# Reading a minibinder interface on Aquisalimonas peroxiredoxin

The target is a peroxiredoxin from Aquisalimonas: MARRLVMTLLNTPPGNAAAPIAQAAVAAALAAEVTVVFTGESGRIAINGVAAGEDSADGTGRSLHDVIRDAVEAGVEFRVCSPALARFGDDLIPEISEVVGAAWLMSQVLEPDTVTLTY

The starting design is a 67-residue minibinder: SARRRRLERAARAAKAEIEASEREYRRAGGKVDKEARREIERKVMIKVLRDMSDADALEFVVLFRRL

Co-folded model of the target and the binder:
């Protein structure tokens, strides 16, 4: 039985990111160990100011940064891939617990009982 | 707000149902170890969350974890 979800946001623009992040929080409520990784074009979401300037588009009037904060409280871990820092800078939101690379990512997704979703 | 109060009631009801399910499981001779607790909680949470929008589900989970 899968105990770990590694969710990768690869090509999700900030305006579309609230739904996958809410899904990650639901997975944590279903007792999965959940990590969301911002990578590719979606790496910009990890940069300070980007999520705060984006409406969550969920009808609540909250920013995407508010959604990220709630997901952390729900037990979701957030990480960003190191190539994103070269592209977008290193002024990261405080919710990013670690900058990771291919070795970390593959070490996680290759563990038994791990499922992945990519957005 | 009415929405927040509705979600708070749902969170308290979910906690109560989990506790009741743990009691029933023990009464039937089961041990509520980590695996049993995980499965009980998962079943209750699926039932509660299935009819919620993503926004409601996120707020519910936050409220539930605060209890």
């Amino acid at each position: 039985m899968a105990r770990r979800l590694v969710m990768t946001l690869l090509n999700t623009p900030p305006g579309n990111a609230a739904a996958p992040i809410a899904q990650a929080a639901v997975a944590a409520a279903l007792a999965a160990e959940v990590t969301v990784v911002f990578t590719g074009e979606s790496g910009r979401i990890a940069i300070n100011g980007v999520a705060a300037g984006e409406d969550s588009a969920d009808g609540t009037g909250r920013s995407l940064h508010d959604v990220i904060r709630d997901a952390v409280e729900a037990g979701v871990e957030f990480r960003v891939c190191s190539p994103a820092l070269a592209r977008f800078g290193d002024d990261l939101i405080p919710e990013i617990s670690e900058v990771v690379g291919a070795a970390w990512l593959m070490s996680q997704v290759l563990e038994p009982d791990t499922v992945t979703l990519t957005y | 707000s009415a929405r927040r109060r509705r979600l708070e009631r749902a969170a308290r009801a979910a906690k109560a149902e989990i506790e009741a399910s743990e009691r029933e499981y023990r009464r039937a001779g089961g041990k509520v170890d980590k695996e049993a607790r995980r499965e009980i909680e998962r079943k209750v949470m699926i039932k509660v969350l299935r009819d919620m929008s993503d926004a409601d589900a996120l707020e519910f989970v936050v409220l539930f974890r605060r209890l």

The site is largely helical and rich in alanine. At the outset, binder helix 2 lies against the target's Leu30 and Ala31. Helix 3 covers the target's nonpolar Ala22, Ala29, Val67 and Ala74 and reaches its acidic Asp58, Asp70 and Glu73.

All structures here are predictions, and every change in binding is a model's judgment of them, not a measurement. Each candidate makes one or more swaps in the baseline, the best binder so far.

## Helix 3 and its surroundings

The first candidate carries A57W, at a binder alanine that just grazes the target's Val26. Computed binding goes down sharply. The model cannot place the binder with confidence, so there are no new contacts to read, but tryptophan is probably too bulky for the space.

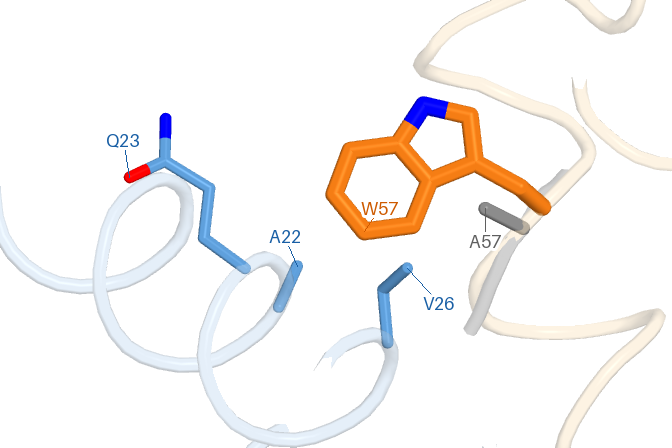
A57W beside target Ala22, Gln23 and Val26, with the old side chain in gray, the new one in orange and target residues in blue. Only one of the repeated predictions is pictured each time, with dashes for its possible hydrogen bonds; the discussion ignores those that don't recur across predictions.

E59Q removes the charge from a binder glutamate that has no lasting contact with the target. Predicted binding is essentially unchanged, and the baseline stays. Glutamine finds no partner either, which suggests the position lies outside the working interface.

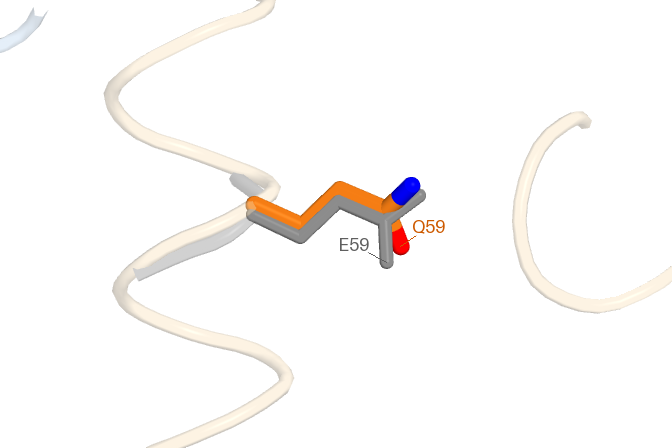
E59Q, with no target residue near enough to draw.

A55R replaces a binder alanine resting against the target's Asp58. This swap is predicted to destabilize the complex severely, and no reliable arrangement emerges. Arginine near aspartate looks attractive on paper, but the long side chain may not fit, and the target's nearby Arg62 could repel it.

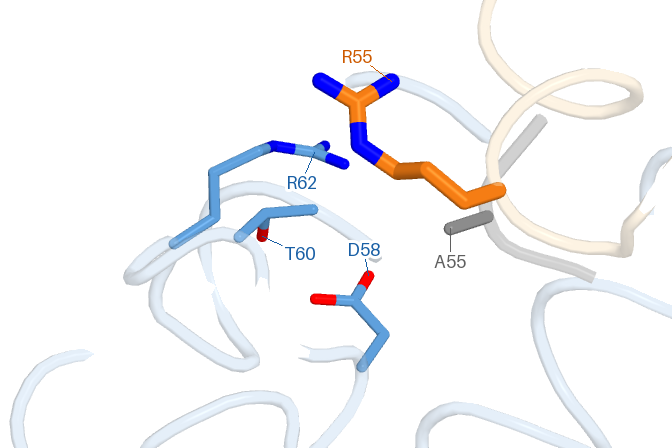
A55R near target Asp58, Thr60 and Arg62.

## Both helices around target Ala29, Leu30 and Ala31

E41A trims a helix 2 glutamate that has no consistent partner on the target. By the model, the candidate is about as likely to bind as the baseline, and it is set aside. Alanine makes no stable contact either, so apparently little is lost or gained.

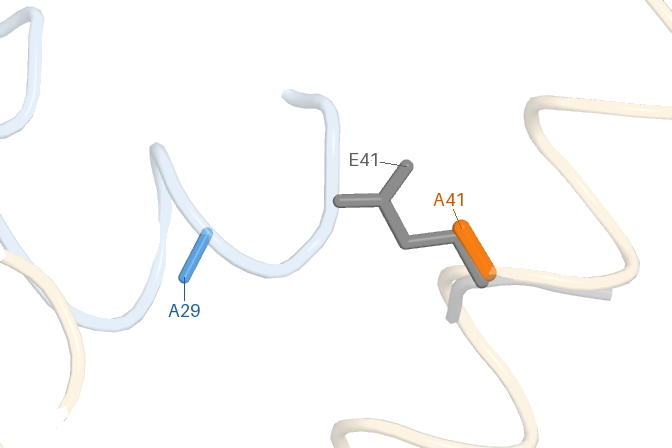
E41A near target Ala29.

The next candidate combines E35W, R38V and R65P. In the baseline, binder Glu35 brushes target Met1, binder Arg38 lies on target Ala31, and binder Arg65 hydrogen-bonds to the target backbone at Glu73 and Ala74. Predicted binding is greatly reduced, and the binder's placement becomes uncertain. Proline is a reasonable suspect, since it disrupts helices and cannot donate those hydrogen bonds, but no swap is tested alone.

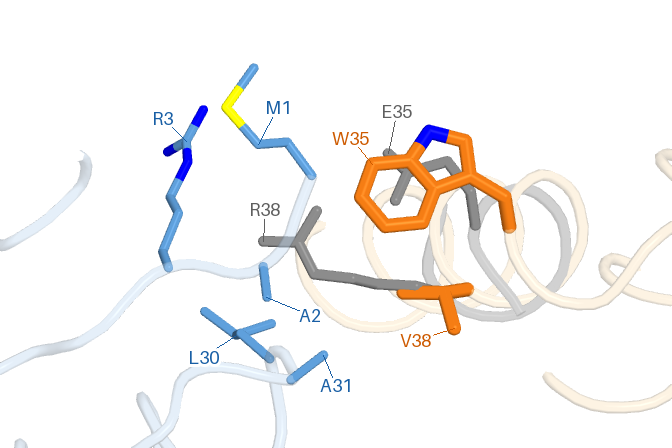
R38V and E35W near target Met1, Ala2, Arg3, Leu30 and Ala31.

M45L changes a binder methionine in light contact with the target's Ala29 and Leu30. Computed binding goes up, and this candidate becomes the baseline. Leucine touches the same residues just as lightly, while binder Asp54 loosens against target Ala22, so the contacts do not explain the gain.

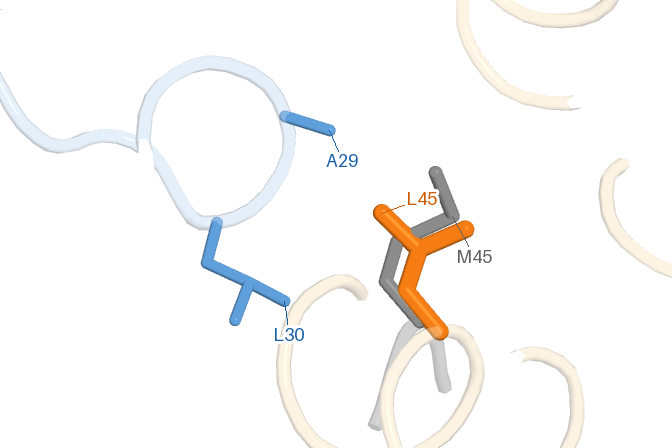
M45L beside target Ala29 and Leu30.

E41Q, D54L and V61A come together. Binder Glu41 still lacks a partner, binder Asp54 skims the target's Ala19, Ala22 and Gln23, and binder Val61 sits against target Ala29. The combination is predicted to strengthen binding, and all three swaps are kept.

The new Gln41 hydrogen-bonds to the backbone of target Ala29, Leu54 settles onto the patch that aspartate only skimmed, and Ala61 lightly meets target Ala25, Ala29 and Ala74. Binder Leu45, Leu49 and Leu58 gain packing against target Ala29, Leu30 and Ala22, respectively, while binder Ile46 eases off Leu30. Leucine plausibly suits the alanine-rich surface better than a charged group does, and a smaller residue at 61 may let the helices approach, though the credit cannot be divided.

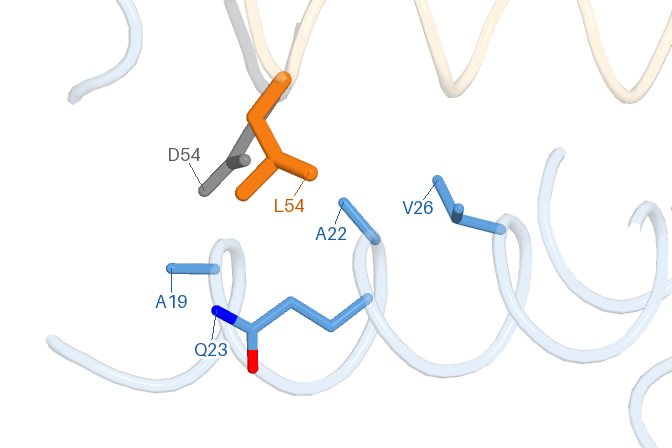
D54L with target Ala19, Ala22, Gln23 and Val26.

R38I replaces a binder arginine that rests on target Ala31, close to the positive charge of target Arg3. Predicted binding is improved, and the swap joins the baseline. Isoleucine nestles against the target's Met1 and Ala31, and binder Ala61 now sits on target Ala25. Trading repulsion for nonpolar contact probably helps, even though binder Lys34 now lies near that same Arg3.

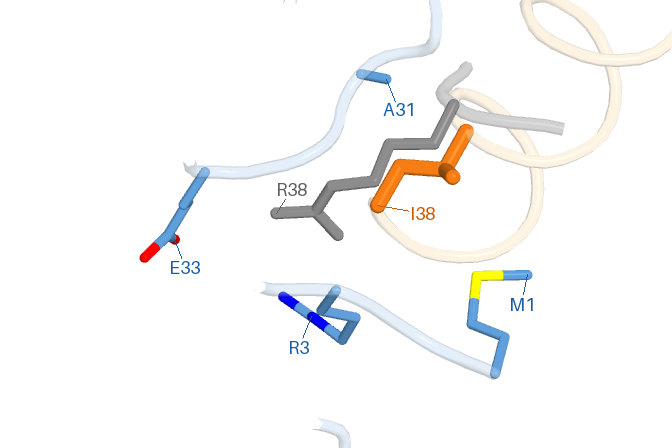
R38I among target Met1, Arg3, Ala31 and Glu33.

A61L enlarges the binder alanine that sits on target Ala25. By the model, this candidate is far less likely to bind. Leucine reaches target Val26 and Ala29 instead, and although binder Ile46 regains target Leu30, binder Ile38 loses target Met1 and Ala31. The larger side chain seems to act as a wedge, shifting the binder enough to undo packing on the other helix.

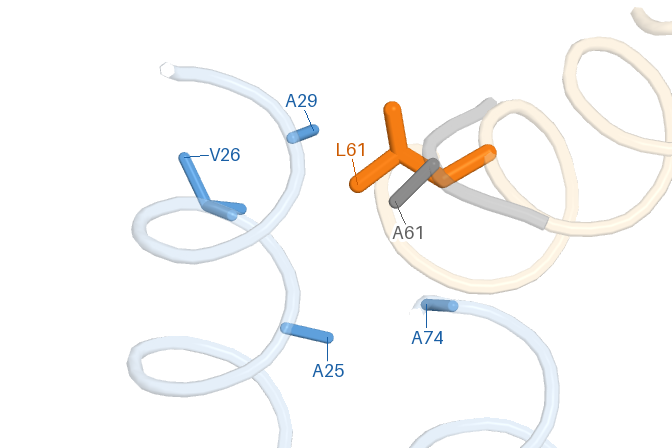
A61L with target Ala25, Val26, Ala29 and Ala74.

## The charged edges and a binder loop

Another candidate joins E35D, I46T and L58R. Beforehand, binder Glu35 lies against target Met1, binder Ile46 grazes target Leu30, and binder Leu58 covers target Ala22, Val67 and Asp70. Computed binding holds about level, so the baseline stands.

The new Asp35 adds a salt bridge to target Arg3, and Thr46 remains a glancing contact. Binder Arg58 keeps leucine's neighbors and forms salt bridges with target Asp58 and Asp70, but also approaches target Arg62. That repulsion, or the cost of stripping water from charges, may offset the new pairings.

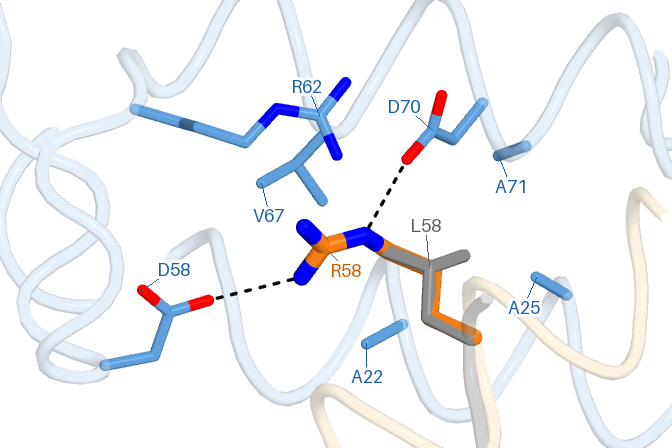
L58R among target Ala22, Asp58, Arg62, Val67 and Asp70.

V32L lengthens a binder loop residue that has no regular contact with the target. The model sees no real change in binding, and the swap is dropped. Leucine likewise fails to engage, presumably because the loop is too far away.

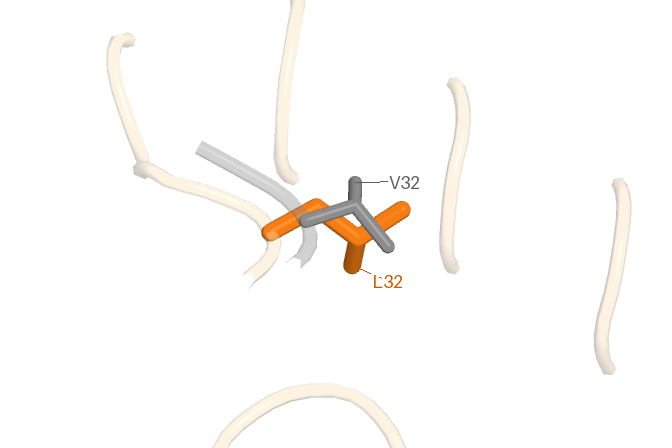
V32L, with no target residue within drawing distance.

## The target's N-terminus, backbone and helical face

R42W replaces a binder arginine that hydrogen-bonds to the target backbone at Ala2 and Leu30 while leaning on Leu30. It is predicted to weaken binding greatly. Tryptophan keeps the packing but not the hydrogen bonds. Binder Leu45 shifts from target Ala29 to Leu30, and binder Ile38 and Ala61 lose target Met1 and Ala25, respectively. Arginine thus appears to hold the wider interface in register.

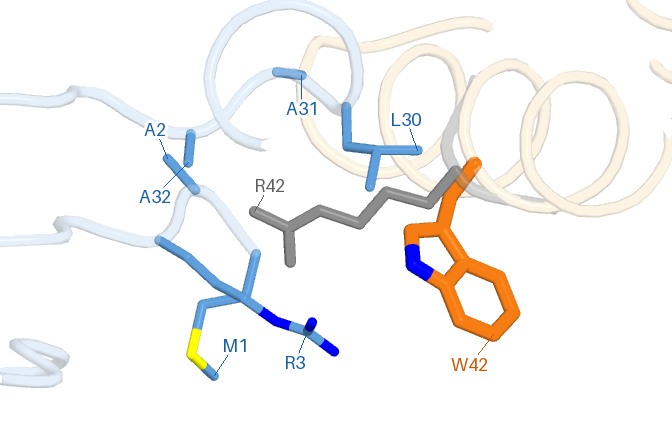
R42W near target Met1, Ala2, Arg3, Leu30, Ala31 and Ala32.

K34E, E35F and R42M alter the binder lysine near target Arg3, the glutamate on target Met1, and the same backbone-bonding arginine. Computed binding falls steeply. Binder Glu34 escapes the repulsion but finds no partner, Phe35 stays on target Met1, and Met42 only brushes target Leu30. Binder Ile38, Leu45 and Ala61 lose the same contacts as with R42W, which points toward the missing arginine without isolating it.

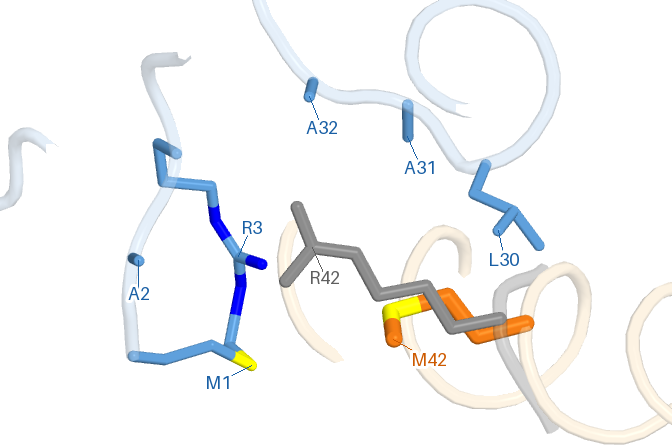
R42M with target residues including Ala2, Leu30 and Ala31.

K34R, E35I and R65N revisit the binder positions beside target Arg3 and Met1, and change an arginine that bonds to the backbone of target Glu73 and lies over Ala74 and Gly75. Predicted binding is about the same, and none of the swaps is kept. Binder Arg34 still faces a like charge, while Ile35 contacts target Met1 and Arg3. Binder Asn65 gives up target Gly75 but retains the hydrogen bond and the Ala74 contact, which may be enough here.

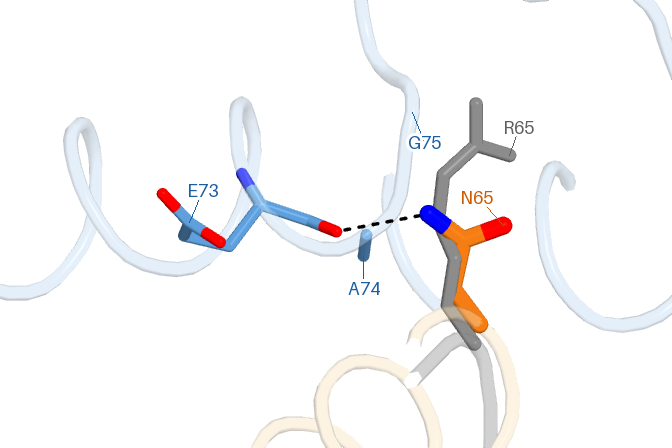
R65N beside target Glu73, Ala74 and Gly75.

R42T puts a short polar side chain in place of the binder arginine that links target Ala2 and Leu30. The swap is predicted to destabilize the complex strongly. Threonine scarcely reaches Leu30, the backbone bonds vanish, and binder Ile38, Leu45 and Ala61 again lose packing. Polarity without arginine's reach seems insufficient.

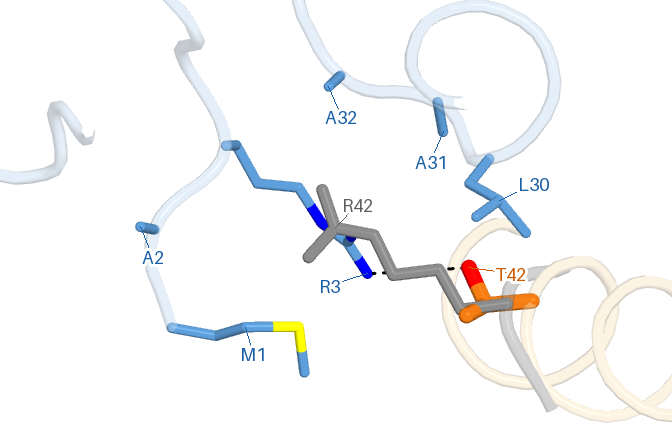
R42T with target Met1 through Arg3 and Leu30 through Ala32.

E35D, A57Q and E59Q change the binder glutamate on target Met1, the alanine grazing target Val26, and the unpartnered glutamate of helix 3. Together they are predicted to stabilize the complex, and the candidate becomes the baseline.

Binder Asp35 keeps target Met1 and forms a salt bridge with Arg3, binder Gln57 rests against target Val26, and binder Gln59 stays free. Since E59Q alone and E35D in other company made little difference, Gln57 is a plausible contributor, perhaps because it can bend into a space that tryptophan cannot. No candidate tests it alone, however.

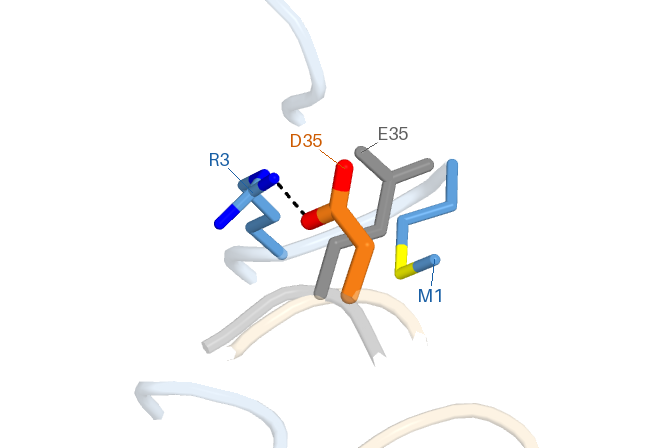
E35D beside target Met1 and Arg3.

## What this surface asks of a binder

That last candidate is the best overall, with predicted binding far better than the starting design's. It carries E35D, R38I, E41Q, M45L, D54L, A57Q, E59Q and V61A.

Its sequence is: SARRRRLERAARAAKAEIEASEREYRRAGGKVDKDARIEIQRKVLIKVLRDMSLADQLQFAVLFRRL

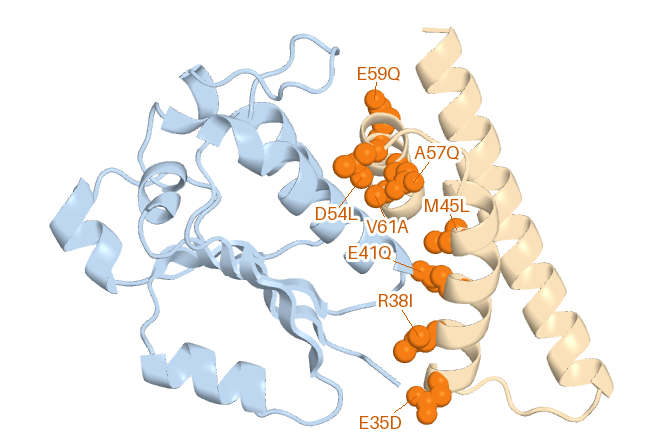
The final complex, with the target in pale blue, the binder in pale orange and side chains that differ from the start as orange spheres.

On binder helix 2, the predictions most clearly favor Arg42, which bonds to the target backbone at Ala2 and Leu30. They also favor nonpolar Ile38 against target Met1 and Ala31, and Leu45 against target Ala29. Binder Gln41, bonding to the Ala29 backbone, and Asp35, pairing with target Arg3, are supported only as parts of combinations.

On helix 3, the favored design lays Leu54 and Leu58 over the target's alanine-rich face, sets flexible Gln57 against target Val26, and keeps positions 55 and 61 small. Binder Val62, Arg65 and Arg66 cover the target from Asp70 to Gly75, although Val62 and Arg66 are never varied. The swaps tried at binder positions 32 and 59 matter little on their own.

The predictions argue against replacing binder Arg42, against tryptophan at 57, arginine at 55 or leucine at 61, and, less certainly, against proline at 65. They favor a close nonpolar fit held by hydrogen bonds to the target backbone, and extra salt bridges do not reliably raise computed binding.